The antibody Fv covered a largely helical surface of a Caudoviricetes tail assembly chaperone, where hydrophobic side chains lay among charged ones, and reached onto a neighboring loop and the C-terminal tail.

Target sequence: MGNVFTLDSVREEVEREFAPVTVDMAEGSVVLRNVLRVPKLRRDKVFKLIDELDAATKDADGKPIPEEDLGFEHMERTAGSAIELIRLVADSDKLAEILCAALEDDVALTLAVFGKWMEVTQPGEAERSQS

Starting Fv: VH: QITLKESGPTLVKPTQTLTLTCTFSGFFFGTGIIEISWIRQPPGKALEWLASISGNDRKYNNPSLKSRLTVTKDTSKNQVVLTMTNMDPVDTATYYCARIFRFPPFLILTAIWGQGTLVTVSS VL: DIQMTQSPSSLSTSVGDRVTITCRASQDVYNYLAWYQQKPGKAPKLLIYAASKLQSGVASRFSGSGSGTDFTFTISSLQPEDVATYFCQQNYEYPWTFGQGTKLEIK

All structures here were modeled, and every effect on binding is a prediction, not a measurement. Numbering is sequential along each chain. Binder residues are marked heavy or light, and unmarked residues belong to the target.

Round 1 mutated heavy isoleucine 108 to leucine in CDR-H3, where the isoleucine rested against the target's Glu119. The binder bearing this mutation was predicted to outperform the starting design. Leucine kept that contact and added Met118, suggesting that its shape suited the helix better. Heavy Gly26 and heavy Phe28 also formed backbone hydrogen bonds with Ala126 and Gly124 in the tail. This variant became the parent sequence.

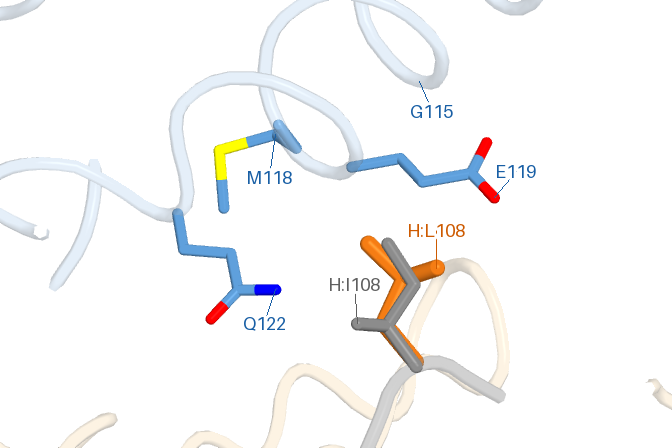
Heavy isoleucine 108 (gray) to leucine (orange), with target Gly115, Met118, Glu119 and Gln122 in blue. These views use one predicted model apiece and draw its polar contacts as dashes; a bond that most other predictions lack is treated as absent in the text.

Round 2 combined heavy glycine 32 to threonine in CDR-H1 with heavy phenylalanine 101 to glutamine and heavy isoleucine 112 to tryptophan in CDR-H3. The glycine backbone bonded to Asp51, the phenylalanine lay against Met118, Gln122 and Pro123, and the isoleucine met Arg128. With these engineered in, the target was expected to find the binder a far looser partner. Threonine and tryptophan added contacts, but glutamine retained only Gln122, the binder shifted, and the backbone bonds to Gly124 and Ala126 disappeared. Lost aromatic packing may have contributed, though no mutation was isolated.

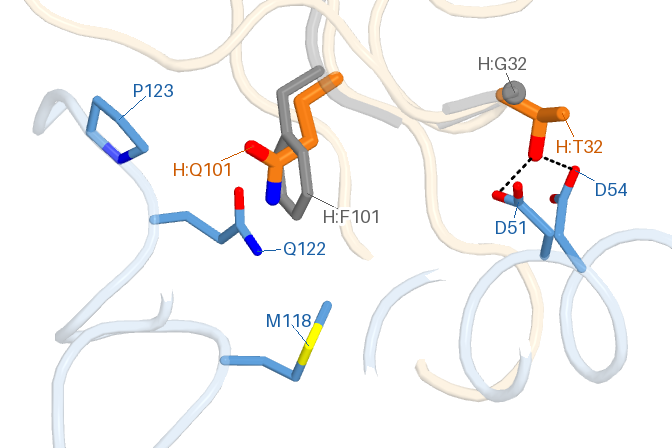
Heavy glycine 32 to threonine and phenylalanine 101 to glutamine, with target Asp51, Asp54, Met118 and Gln122.

Round 3 changed heavy phenylalanine 28 to tyrosine, heavy asparagine 56 to aspartate and light tyrosine 92 to asparagine. The phenylalanine ring touched Phe47, the CDR-H2 asparagine grazed Asp51, and the CDR-L3 tyrosine leaned on Lys63 and Pro64. In the models, this variant seemed to bind far less strongly than the parent sequence. It could not be placed reliably on the target, so no contacts explained the loss.

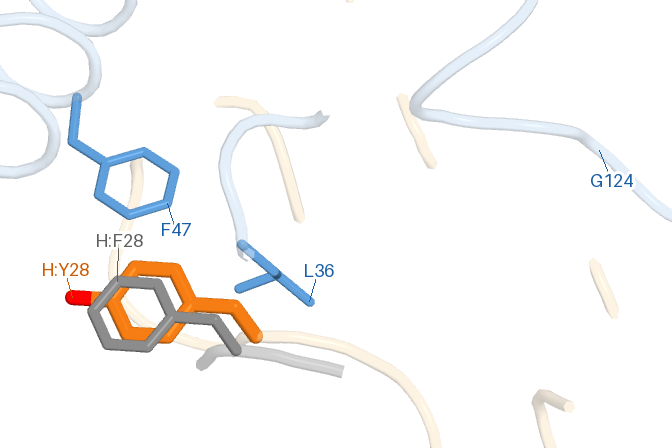
Heavy phenylalanine 28 to tyrosine, with target Leu36, Phe47 and Gly124.

Round 4 mutated heavy proline 105 to leucine, at a CDR-H3 position touching Thr57. The binder bearing leucine was predicted to outperform the parent sequence. The longer side chain held Thr57 and reached Met75, probably burying more hydrophobic surface. The mutation was carried forward.

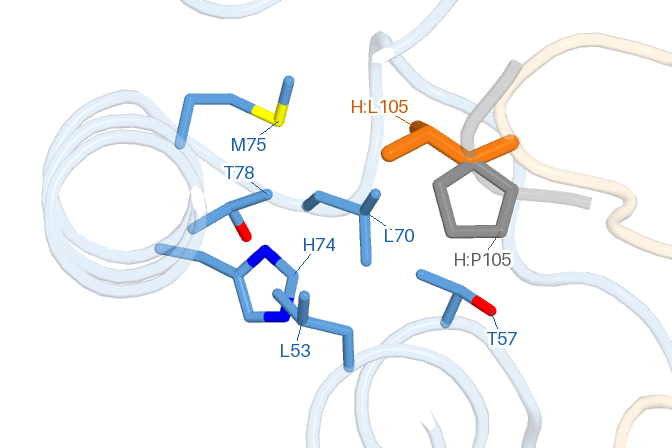
Heavy proline 105 to leucine, with target Thr57, Met75 and their neighbors.

Round 5 changed heavy threonine 110 to aspartate in CDR-H3, where threonine hydrogen-bonded to Gln122. With aspartate built in, the target was expected to find the binder a looser partner. The new residue bonded to the Glu125 backbone instead, while heavy Phe28 lost its hold on Gly124 and heavy Ile2 left Glu125. A disturbed tail was a plausible cause, and the parent sequence stayed unchanged.

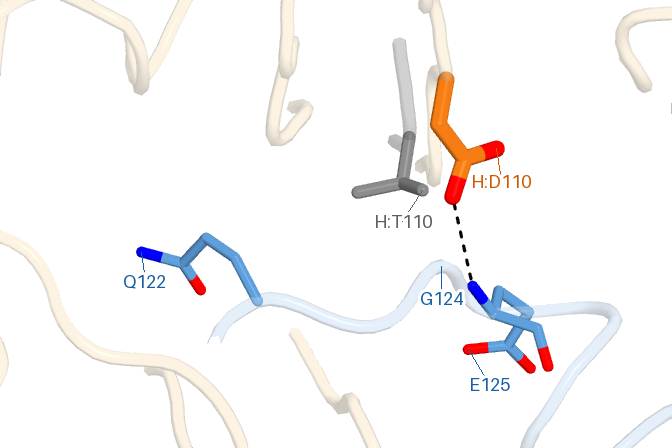
Heavy threonine 110 to aspartate, with target Gln122, Gly124 and Glu125.

Round 6 mutated heavy arginine 102 to valine, replacing a CDR-H3 positive charge that sat near the like charge of Lys58. The modeled variant appeared to bind less strongly than the parent sequence. Valine only brushed Asp54, and heavy Phe28 lost its packing against Gly124. Removing an apparent repulsion had not helped, and the contacts did not clearly show why.

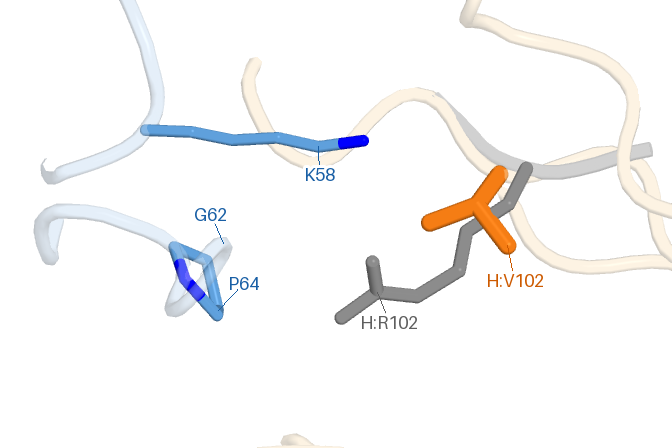
Heavy arginine 102 to valine, with target Lys58, Gly62 and Pro64.

Round 7 combined heavy phenylalanine 28 to leucine, heavy proline 104 to valine and heavy threonine 110 to aspartate. The phenylalanine contacted Phe47 and Gly124, the proline lay against Lys58 and Pro64, and the threonine bonded to Gln122. The binder bearing all three was predicted to outperform the parent sequence, and replaced it. Leucine kept the old contacts and added Leu36, while valine touched the same residues as proline. This time aspartate retained the Gln122 bond and formed a salt bridge with Arg128, despite lying near Glu125. Since it had been unfavorable alone, its companions may have offset its cost or helped it fit.

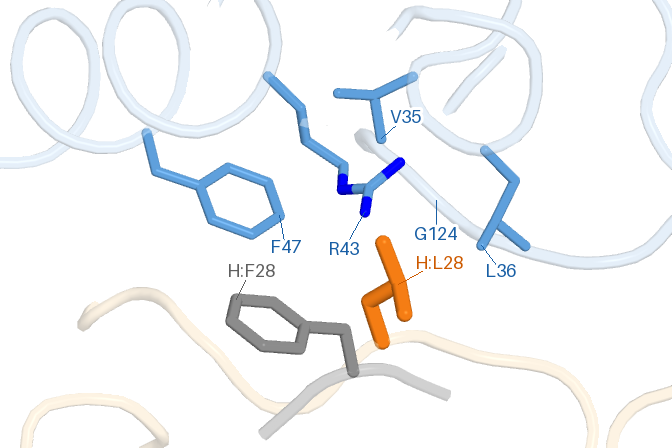
Heavy phenylalanine 28 to leucine, with target Val35, Leu36, Arg43, Phe47 and Gly124.

Round 8 changed heavy leucine 109 to phenylalanine, at a CDR-H3 position with no lasting target contact. With the ring introduced, the target was expected to find the binder an essentially unchanged partner. Phenylalanine also failed to engage the target, which likely explained the result, and it was not kept.

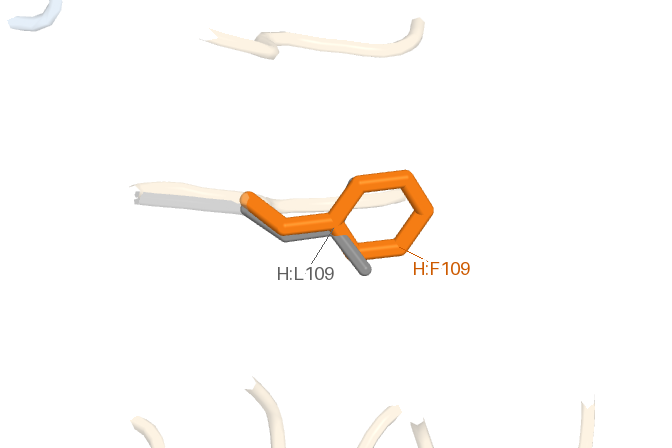
Heavy leucine 109 to phenylalanine, with no target residue near enough to draw.

Round 9 mutated heavy glycine 32 to aspartate, where the backbone bonded to Asp51. In the models, the variant seemed to bind about as strongly as the parent sequence. The backbone bond survived, and new packing against Asp51 perhaps balanced repulsion between the carboxylates. Glycine was retained.

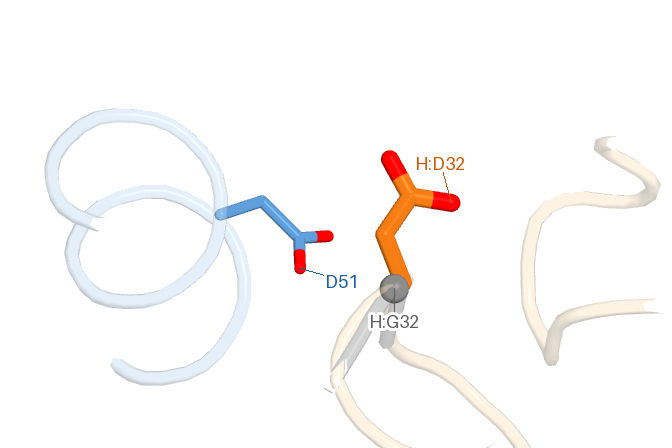
Heavy glycine 32 to aspartate, with target Asp51.

Round 10 changed heavy isoleucine 33 to valine in CDR-H1, where isoleucine touched Ile50, Asp54 and Pro123. The binder bearing valine was predicted to perform like the parent sequence. The shorter side chain gave up only Pro123, suggesting that this contact mattered little. The mutation was not adopted.

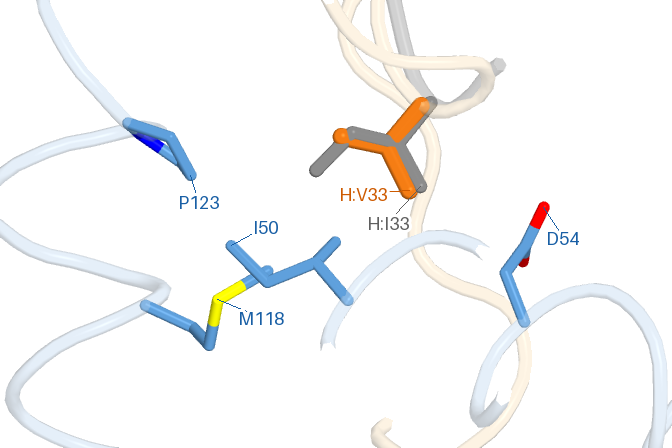
Heavy isoleucine 33 to valine, with target Ile50, Asp54, Met118 and Pro123.

Round 11 mutated heavy arginine 99 to glycine at the base of CDR-H3. Arginine hydrogen-bonded to Gln122 and formed a salt bridge with Glu125. With glycine in its place, the target was expected to find the binder a much looser partner. Both interactions vanished, the binder moved, and other contacts along the tail were lost. The arginine probably anchored that segment, although glycine may also have loosened CDR-H3 itself.

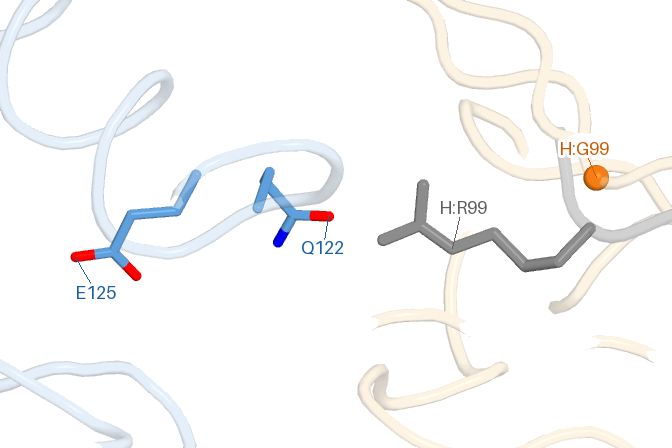
Heavy arginine 99 to glycine, with target Gln122 and Glu125.

Round 12 changed heavy phenylalanine 103 to arginine, replacing a CDR-H3 ring nestled against Asp54, Phe114 and Met118. Computed binding appeared far weaker than for the parent sequence. No dependable binding geometry emerged, but a charged side chain plausibly suited this mostly hydrophobic site poorly, even with Asp54 nearby.

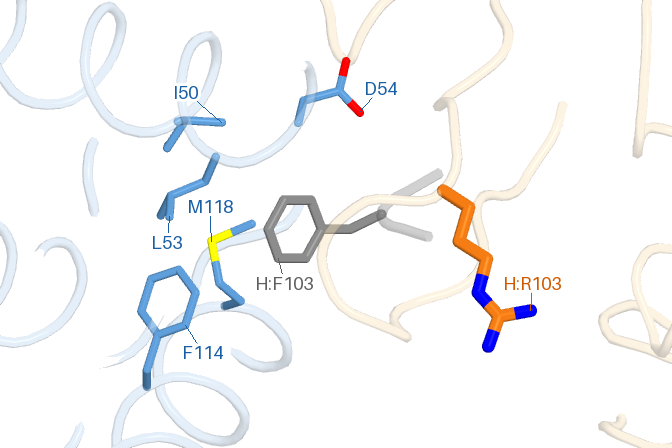
Heavy phenylalanine 103 to arginine, with target Ile50, Leu53, Asp54, Phe114 and Met118.

Round 13 combined heavy isoleucine 33 to valine, heavy tyrosine 60 to arginine and heavy phenylalanine 101 to leucine. The isoleucine touched Ile50, Asp54 and Pro123, the CDR-H2 tyrosine skimmed Asp61 and Gly62, and the phenylalanine covered Met118 and Gln122. The binder bearing these was predicted to underperform the parent sequence. Valine again lost Pro123, arginine remained peripheral, and leucine lost Met118. Heavy Arg99 and heavy Asp110 also stopped bonding to Gln122. Because valine had been neutral alone, the missing phenylalanine ring was a reasonable suspect, though an unproven one.

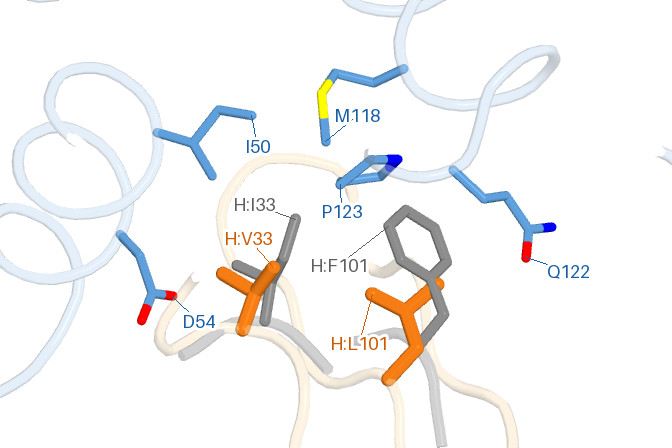
Heavy isoleucine 33 to valine and phenylalanine 101 to leucine, with target Ile50, Asp54, Met118, Gln122 and Pro123.

Round 14 mutated heavy phenylalanine 106 to glutamine in CDR-H3, where the ring lay across Leu111, Phe114, Gly115 and Met118. With glutamine engineered in, the target was expected to find the binder a far looser partner. Glutamine made no persistent contact and the binder shifted, probably because a polar amide could not replace a broad ring on this nonpolar helix face.

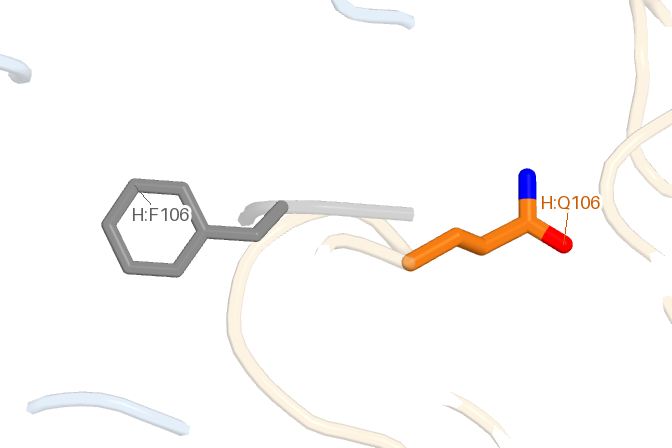
Heavy phenylalanine 106 to glutamine, with the old binder overlaid on the new pose and no target residue near enough to draw.

The best design came from round 7 and was predicted to bind far better than the start. Its mutations were all in the heavy chain: phenylalanine 28 to leucine, proline 104 to valine, proline 105 to leucine, isoleucine 108 to leucine and threonine 110 to aspartate.

Final Fv: VH: QITLKESGPTLVKPTQTLTLTCTFSGFLFGTGIIEISWIRQPPGKALEWLASISGNDRKYNNPSLKSRLTVTKDTSKNQVVLTMTNMDPVDTATYYCARIFRFVLFLLLDAIWGQGTLVTVSS VL: DIQMTQSPSSLSTSVGDRVTITCRASQDVYNYLAWYQQKPGKAPKLLIYAASKLQSGVASRFSGSGSGTDFTFTISSLQPEDVATYFCQQNYEYPWTFGQGTKLEIK

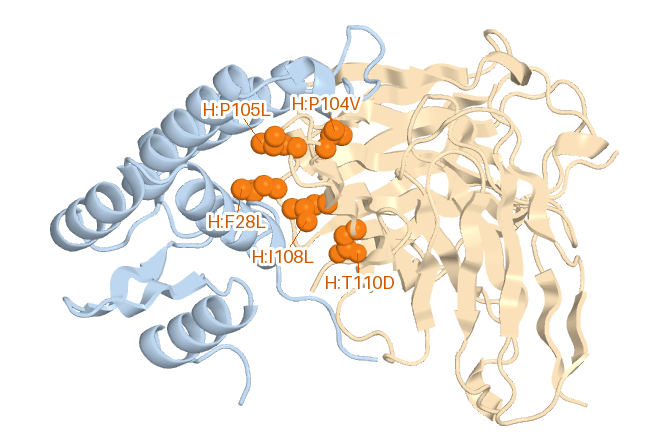
The final complex, with the target pale blue, the binder pale orange and the mutated side chains as orange spheres.

Overall, the predictions favored a hydrophobic CDR-H3 against the helix carrying Phe114 and Met118, with phenylalanines at heavy 103 and 106, and probably at heavy 101. Leucines at heavy 105 and 108 extended that packing. They also favored holding the target's tail through heavy Arg99 and backbone bonds from CDR-H1. Heavy Leu28, heavy Val104 and heavy Asp110 were supported only as a set, while heavy 32, 33 and 109 tolerated the single mutations tried without gain. The models argued against polar or charged replacements for the central rings, removal of the arginines at heavy 99 and 102, and aspartate at heavy 110 on its own.